# Binding an alanine-rich helical surface on PilT

The target is the twitching motility protein PilT from Actinomycetes, in a sequence that may be only one of its domains. Its binding site poses a mixed chemical problem. Much of it is helix surface lined with small alanines and a few larger greasy residues, which offers little for a side chain to grip. Around this lie acidic residues and exposed backbone, which call for charge and hydrogen bonds. A binder has to satisfy both. The one studied here is a minibinder of 88 residues.

Every structure and outcome below is a computer model's prediction; no experiment has tested them.

Target: MSGYVLDDLALLAGLTGQEQHRRELSRLLHDAVGGGPRLAIPAFCLAGLAAEGRLVVATHLADIIAAAPAGTVEVCGLARTDRLEWVRTVYPWLPWPAAHATVWAQSVGAPILTVDPDRYKAVAVDVLSL

Starting design: MEKELKKFLKIIKIGKKLAKKGELKNEDKYVKKVMKKYKLSEEQAETVLGLAIGYFILEQQKEAISEESLKKFIKIVLKYVDEKAKKK

The predicted pose of the binder on its target:
């Protein structure tokens, strides 16, 4: 599918991390707004930023997504939630944000962008480095 | 604003219940309940429940949930949903 699922690690790195990661996230956002590959942000990944004490970052991210044109950068909710329990059963080592990213990546046929591709070793998803 | 806050507090409590019980199965039932009770689209209800469940699953790994953090998170969710409704 013409899009990417951004996991919590990519979001954190792209919003607060090294310059290369910040530049790449900015490019992805710009491209999505301009008609390029769409960005899917699993709700558990956004909530994870807030729950881990990065509330200012989570607020900023939510503002960016809300300002984006419809269909370009979206928060992905519980759609396919029957799959979330299945993914956690099959891949019990995945933390909840990664499991939610896996569900959405499989559902829309898009790779997961992350800064830690080894996180998804042996998981049935395509993975790309941010 | 206070009315919308009370509405999302009730939605957040549903998400907290699901997260605490570890019962993610049958979330379709809760999505429909949230849609009907709070007059949200399916997409809006799925987004709010996803955020609420995610937040409380991860917060349960901590010793205490900050009331201030929860209030701020609720404001993030309310703002997001309101802004997305304007673009449709």
């Amino acid at each position: 599918m013409s899009g990417y699922v951004l996991d919590d690690l990519a979001l954190l790195a792209g919003l607060t991390g090294q310059e290369q990661h910040r530049r790449e996230l900015s490019r992805l956002l710009h491209d999505a707004v301009g008609g390029g590959p769409r960005l899917a942000i699993p709700a558990f990944c956004l909530a994870g930023l807030a729950a881990e004490g990065r509330l200012v970052v989570a607020t900023h991210l939510a503002d960016i997504i809300a300002a984006a044109p419809a269909g370009t950068v979206e928060v992905c909710g519980l759609a396919r939630t029957d799959r979330l329990e299945w993914v956690r059963t099959v891949y019990p080592w995945l933390p909840w944000p990664a499991a939610h990213a896996t569900v959405w990546a499989q559902s829309v046929g898009a790779p997961i962008l992350t800064v830690d591709p080894d996180r998804y070793k042996a998981v049935a998803v395509d993975v790309l480095s941010l | 604003m206070e009315k919308e806050l009370k509405k999302f507090l009730k939605i957040i409590k549903i998400g907290k219940k699901l997260a605490k019980k570890g019962e993610l199965k049958n979330e379709d039932k809760y999505v429909k309940k949230v849609m009907k009770k709070y007059k949200l689209s399916e997409e809006q209800a799925e987004t709010v429940l996803g955020l609420a469940i995610g937040y409380f699953i991860l917060e349960q790994q901590k010793e205490a949930i900050s009331e201030e953090s929860l209030k701020k998170f609720i404001k993030i969710v309310l703002k997001y949903v309101d802004e997305k409704a304007k673009k449709k």

The starting design is the first incumbent. Each mutant is compared with the incumbent of its moment and replaces it only if it ranks higher.

## 1. E83I

Q: E83 sits in helix 4 of the binder, against the target's A66. What happens when this acid becomes a branched, greasy isoleucine?

A: The mutant is a poorer predicted binder, so the incumbent stays. I83 still rests on A66, but nearby Y80 loses its contact with A66, and K84 loses its hold on I65. The new side chain may disturb its neighbors without adding a contact of its own.

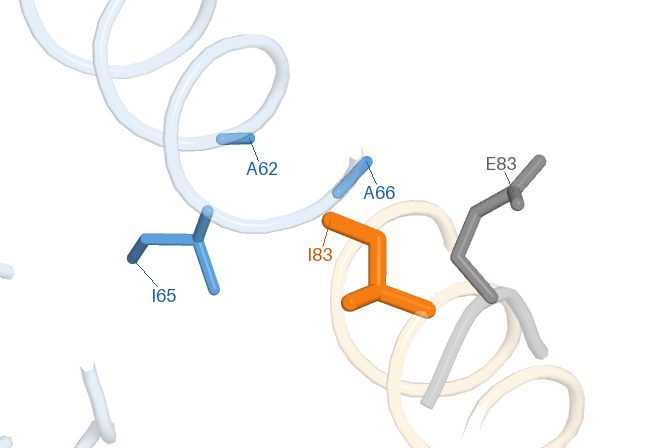
Close-up of E83I with the target's A62, I65 and A66; the old side chain is gray, the new one orange and the target's residues blue. These views use one predicted model apiece and draw its polar contacts as dashes; some don't hold up in repeat predictions, and the text doesn't count them.

## 2. K84Q

Q: K84, also in helix 4, hydrogen-bonds through its side chain to the backbone of the target's I65 and V73, lies against I65 and A66, and forms a salt bridge with E74. Can a neutral glutamine take over?

A: Predicted binding is greatly reduced, and the incumbent stays. Q84 only grazes I65, the binder shifts on the target, and K87 loses its contacts with A67. A likely reason is that glutamine has no positive charge to pair with E74.

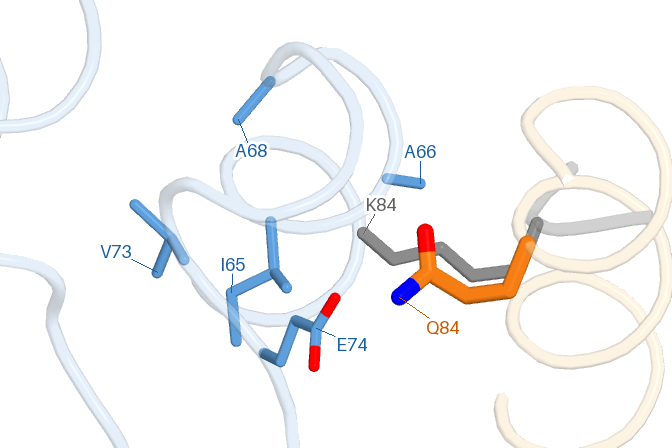
Close-up of K84Q with the target's I65, A66, A68, V73 and E74.

## 3. I53L

Q: I53 in helix 3 touches the target's F44 and L78. Does leucine, equally greasy but branched differently, do the same job?

A: This mutant ranks lower, and the incumbent is kept. L53 touches the same two residues, while the backbone of the binder's L24 loses a hydrogen bond to E85. The contacts at the swap itself don't explain the result; the changed branching may fit less well.

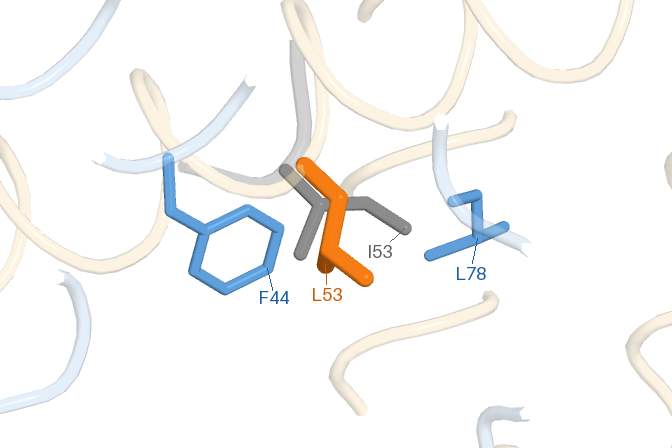
Close-up of I53L with the target's F44 and L78.

## 4. E59M

Q: E59 in helix 3 lies against the target's A51. How does the design fare when this charged residue becomes methionine?

A: The swap is predicted to strengthen binding, and the E59M mutant becomes the incumbent. M59 still meets A51, even as Y80 loses a hydrogen bond to the backbone of V75 and K84 its contact with I65. An uncharged chain probably suits the alanine better than an acid does.

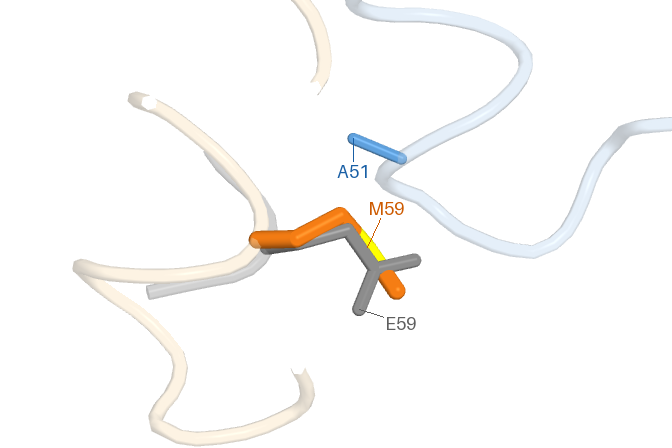
Close-up of E59M with the target's A51.

## 5. L24N

Q: L24 is in a binder loop. In the incumbent its side chain touches the target's T81 and E85, and its backbone hydrogen-bonds to T81. What does a polar asparagine do here?

A: The mutant is predicted to bind more weakly and is set aside. N24 makes no steady contact with the target, and the whole binder is placed differently. Losing leucine's greasy bulk may be part of the cause, though the changed placement makes this hard to isolate.

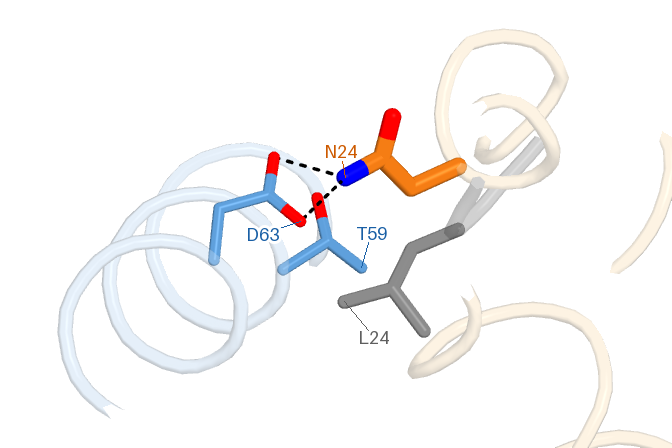
Close-up of L24N, with the old binder laid onto the new pose and the target's T59 and D63 drawn.

## 6. F73H

Q: F73 in helix 4 rests on the target's A47 and A50. Will histidine, another aromatic ring but a more polar one, serve as well?

A: It ranks far lower, so the incumbent holds. H73 keeps A47 but loses A50, and the binder shifts. The smaller, more polar ring is probably a weaker partner for these alanines.

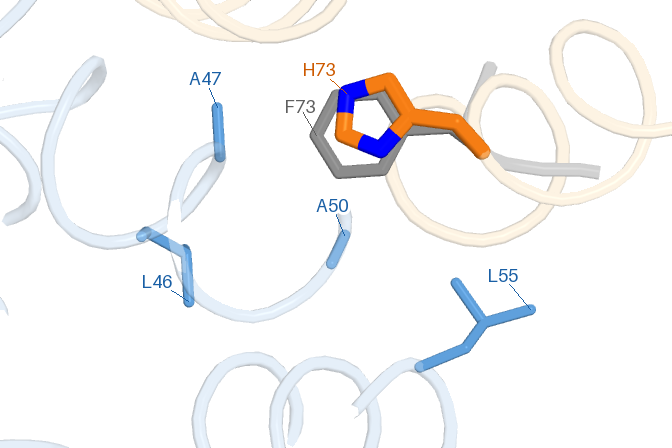
Close-up of F73H with the target's L46, A47, A50 and L55.

## 7. I57M

Q: I57 in helix 3 touches the target's F44 and W96. Does an unbranched, flexible methionine improve on it?

A: No: this is a much poorer predicted binder, and the incumbent is unchanged. M57 meets the same two residues, and L24 even gains a contact with L84, while K62 loses a hydrogen bond to the backbone of A51. These contacts don't account for so large a drop; methionine's greater flexibility may contribute.

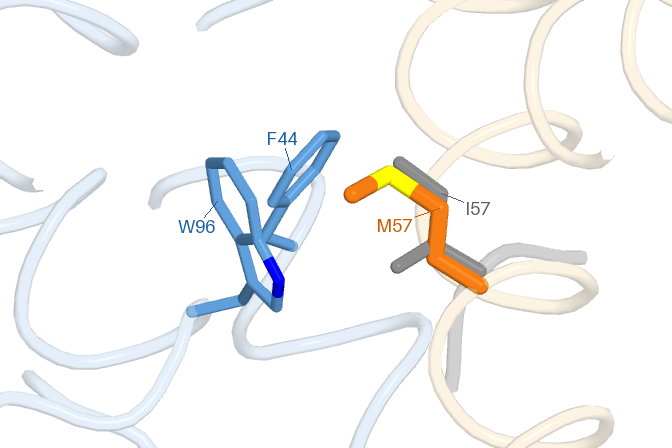
Close-up of I57M with the target's F44 and W96.

## 8. G54L

Q: G54 in helix 3 comes only marginally close to the target's F44 and A47. Could a leucine fill out the contact?

A: Predicted binding is reduced, and the incumbent remains. L54 touches A43, but the binder settles in a different pose. A likely reason is that the added bulk doesn't fit where glycine had been.

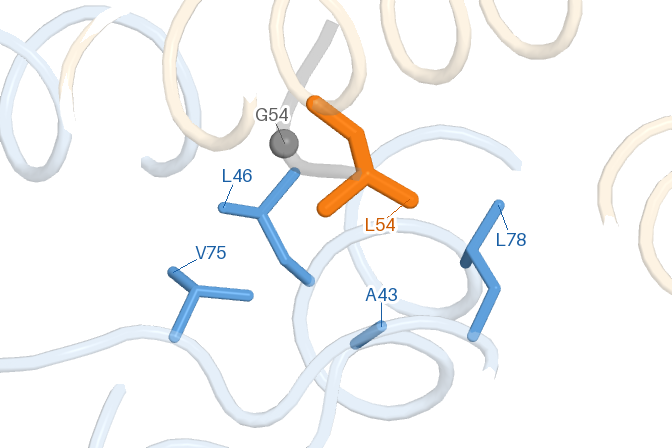
Close-up of G54L, with the old binder laid onto the new pose and the target's A43, L46, V75 and L78 drawn.

## 9. K84F

Q: In the present incumbent, K84 hydrogen-bonds through its side chain to the backbone of the target's I65 and V73 and pairs with E74. What if a large aromatic residue replaces it?

A: The mutant ranks lower and is not carried forward. F84 has no steady contact with the target, and K87 loses its contacts with A67, although E46 gains contacts with G77 and L78. As with glutamine at this position, the missing positive charge near E74 is the likely cause.

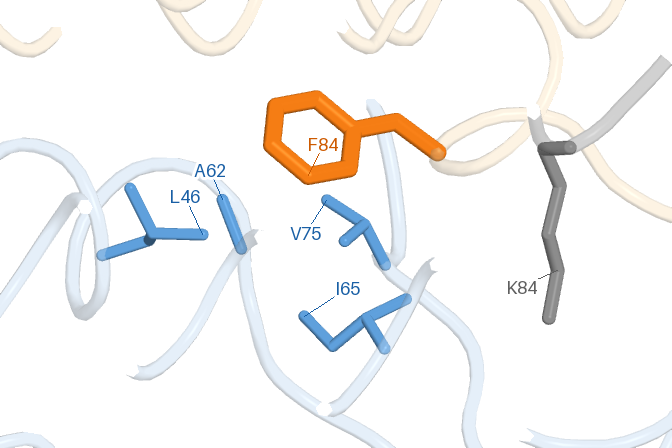
Close-up of K84F, with the old binder laid onto the new pose and the target's L46, A62, I65 and V75 drawn.

## 10. E23R

Q: E23, in the loop beside L24, sits at the edge of contact with the target's E85. What does reversing its charge do?

A: This mutant is predicted to bind more tightly and becomes the incumbent, now carrying E59M/E23R. R23 reaches T81, D82 and E85, and L18 gains a contact with T81. Arginine's positive charge probably suits the two acids, where glutamate would be repelled.

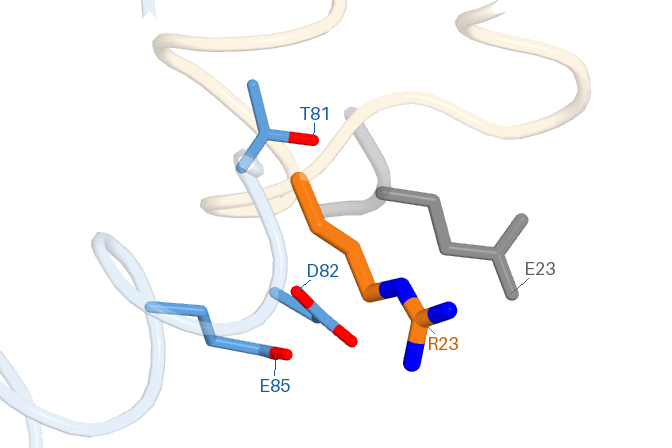
Close-up of E23R with the target's T81, D82 and E85.

## 11. L24A

Q: L24 touches the target's T81 with its side chain and hydrogen-bonds to it through its backbone. Is the backbone bond enough if the side chain shrinks to alanine?

A: Apparently not: the mutant is a poorer predicted binder, and the incumbent stays. A24 keeps the backbone bond but loses the side-chain contact, and K62 loses its hydrogen bond to the backbone of A51. Alanine is probably too small to replace leucine's contact.

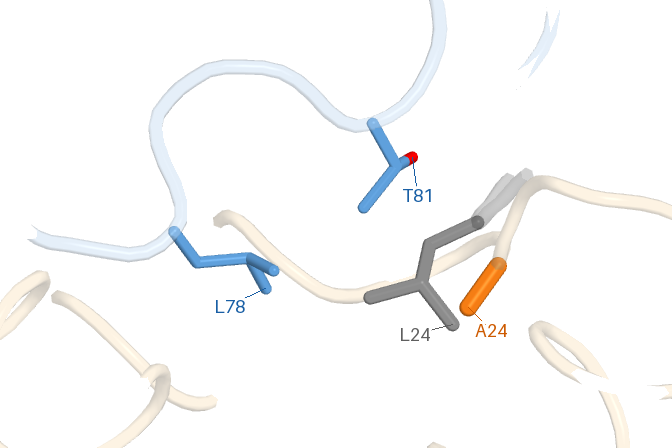
Close-up of L24A with the target's L78 and T81.

## 12. G50N

Q: G50 in helix 3 passes close to the target's A43, F44, G77 and L78 without firm contact. Can asparagine be accommodated there?

A: Predicted binding falls sharply, and the incumbent is retained. The model gives no placement that can be trusted, so new contacts can't be read. With four target residues so near, there may simply be no room for a side chain.

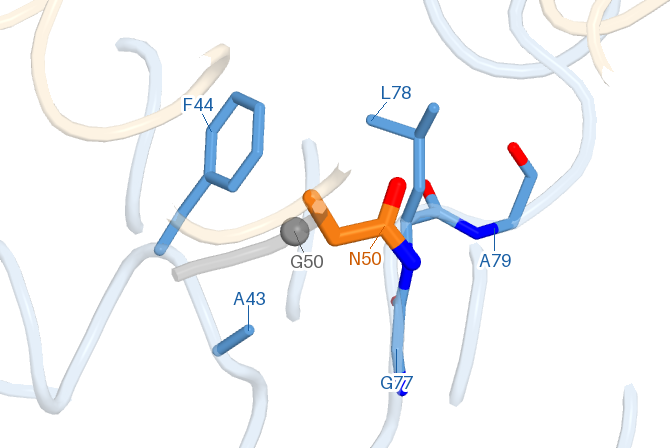
Close-up of G50N, with the mutant laid onto the earlier design's pose and the target's A43, F44, G77, L78 and A79 drawn.

## 13. E27S

Q: E27 in helix 2 lies against the target's T81, and its side chain hydrogen-bonds to both the backbone and the side chain of that residue. Can the short hydroxyl of serine replace it?

A: The swap is predicted to weaken binding, and the incumbent stands. S27 makes no steady contact, while L18 and R23 lose theirs with T81, and R23 also loses D82. Serine can hydrogen-bond, but it is probably too short to reach.

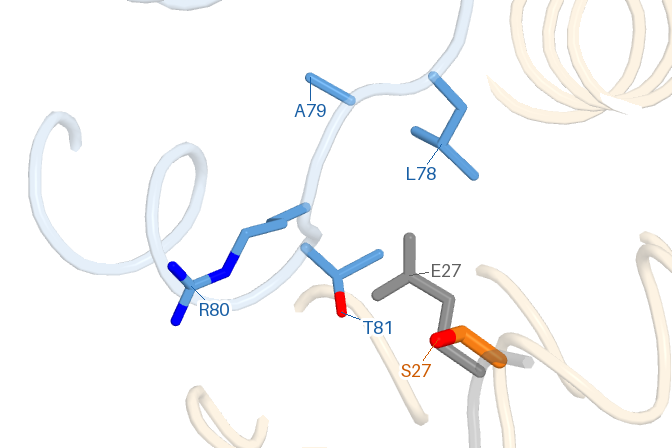
Close-up of E27S with the target's L78, A79, R80 and T81.

## 14. R23D

Q: R23 now touches the target's T81, D82 and E85. What follows if this position becomes acidic again, this time as aspartate?

A: The mutant ranks lower, leaving the incumbent in place. D23 has no steady contact, and E27 loses its hydrogen bond to the side chain of T81. Repulsion from D82 and E85 is the likely reason.

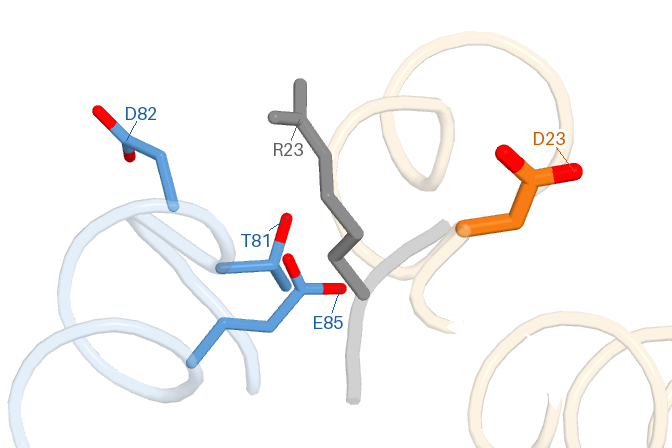
Close-up of R23D with the target's T81, D82 and E85.

## 15. I12Y

Q: I12 in helix 1 has no steady contact with the target. Does a tyrosine there matter?

A: Predicted binding is improved, and the mutant becomes the incumbent. Y12 doesn't touch the target either. Elsewhere, I53 gains a contact with F44, and K62 trades its hydrogen bond to the backbone of A51 for a packing contact with the same residue. These small changes don't clearly explain the gain.

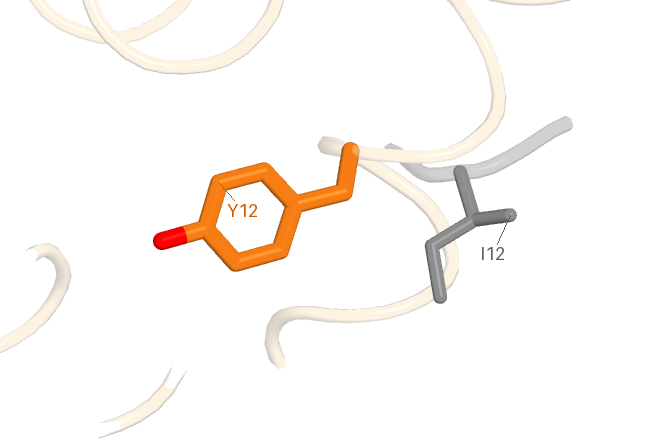
Close-up of I12Y; no target residue is close enough to be drawn.

## 16. L78K

Q: The binder's own L78, in helix 4, has no steady contact with the target. What does a charged lysine do in its place?

A: It is predicted to bind more weakly, so the incumbent is kept. K78 also stays clear of the target, and I57 gains a contact with F44. The contacts offer no explanation for the loss.

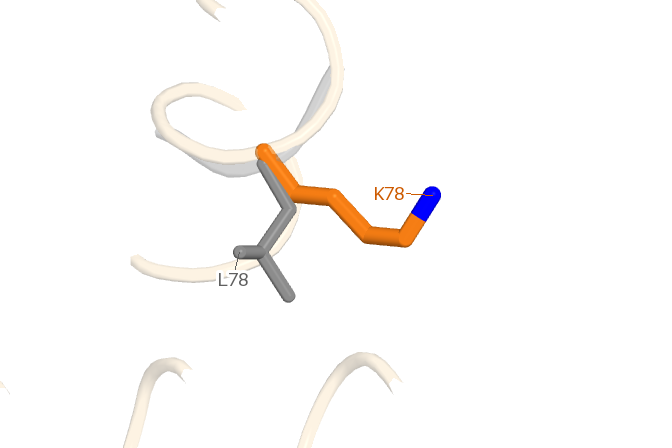
Close-up of L78K; no target residue is close enough to be drawn.

## The final design

The best design overall is the mutant from I12Y, which carries I12Y/E23R/E59M and ranks far higher than the starting design. In its confidently modelled interface, R23 also forms a salt bridge with the target's E85, and K62 forms one with E52.

Final design: MEKELKKFLKIYKIGKKLAKKGRLKNEDKYVKKVMKKYKLSEEQAETVLGLAIGYFILMQQKEAISEESLKKFIKIVLKYVDEKAKKK

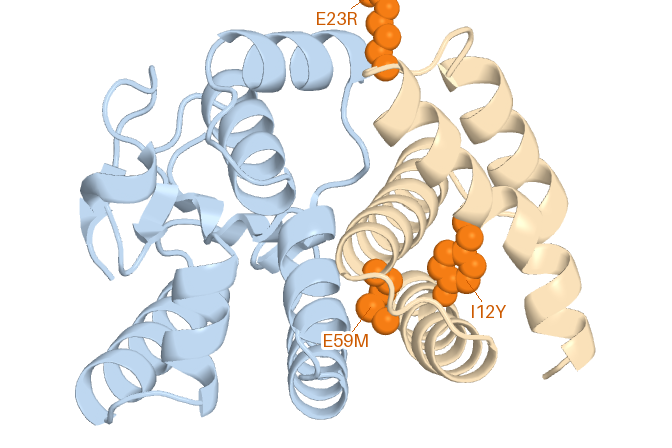
The whole final complex, with the target pale blue, the binder pale orange and the side chains that differ from the start shown as orange spheres.

## What this target wants from a binder

The predictions favor a greasy center. F73 suits the alanines A47 and A50 better than histidine does. I53 and I57, near F44, L78 and W96, are preferred to leucine and methionine respectively, though contacts alone don't show why. At position 59, against A51, methionine is favored over glutamate. That is no license for grease everywhere: isoleucine at position 83, against A66, ranks lower than glutamate.

Around the center, charge should oppose charge. Position 84 needs lysine near E74, since both glutamine and phenylalanine lose out. Position 23 favors arginine beside D82 and E85, and both acids tried there rank lower. T81 wants E27's longer, hydrogen-bonding side chain and L24's greasy bulk; serine at 27, and asparagine or alanine at 24, fare worse.

Where helix 3 passes closest, the predictions favor keeping G50 and G54 and avoiding added side chains. Finally, positions 12 and 78 affect the ranking without touching the target, so residues outside the interface deserve attention too, even when the reason remains unclear.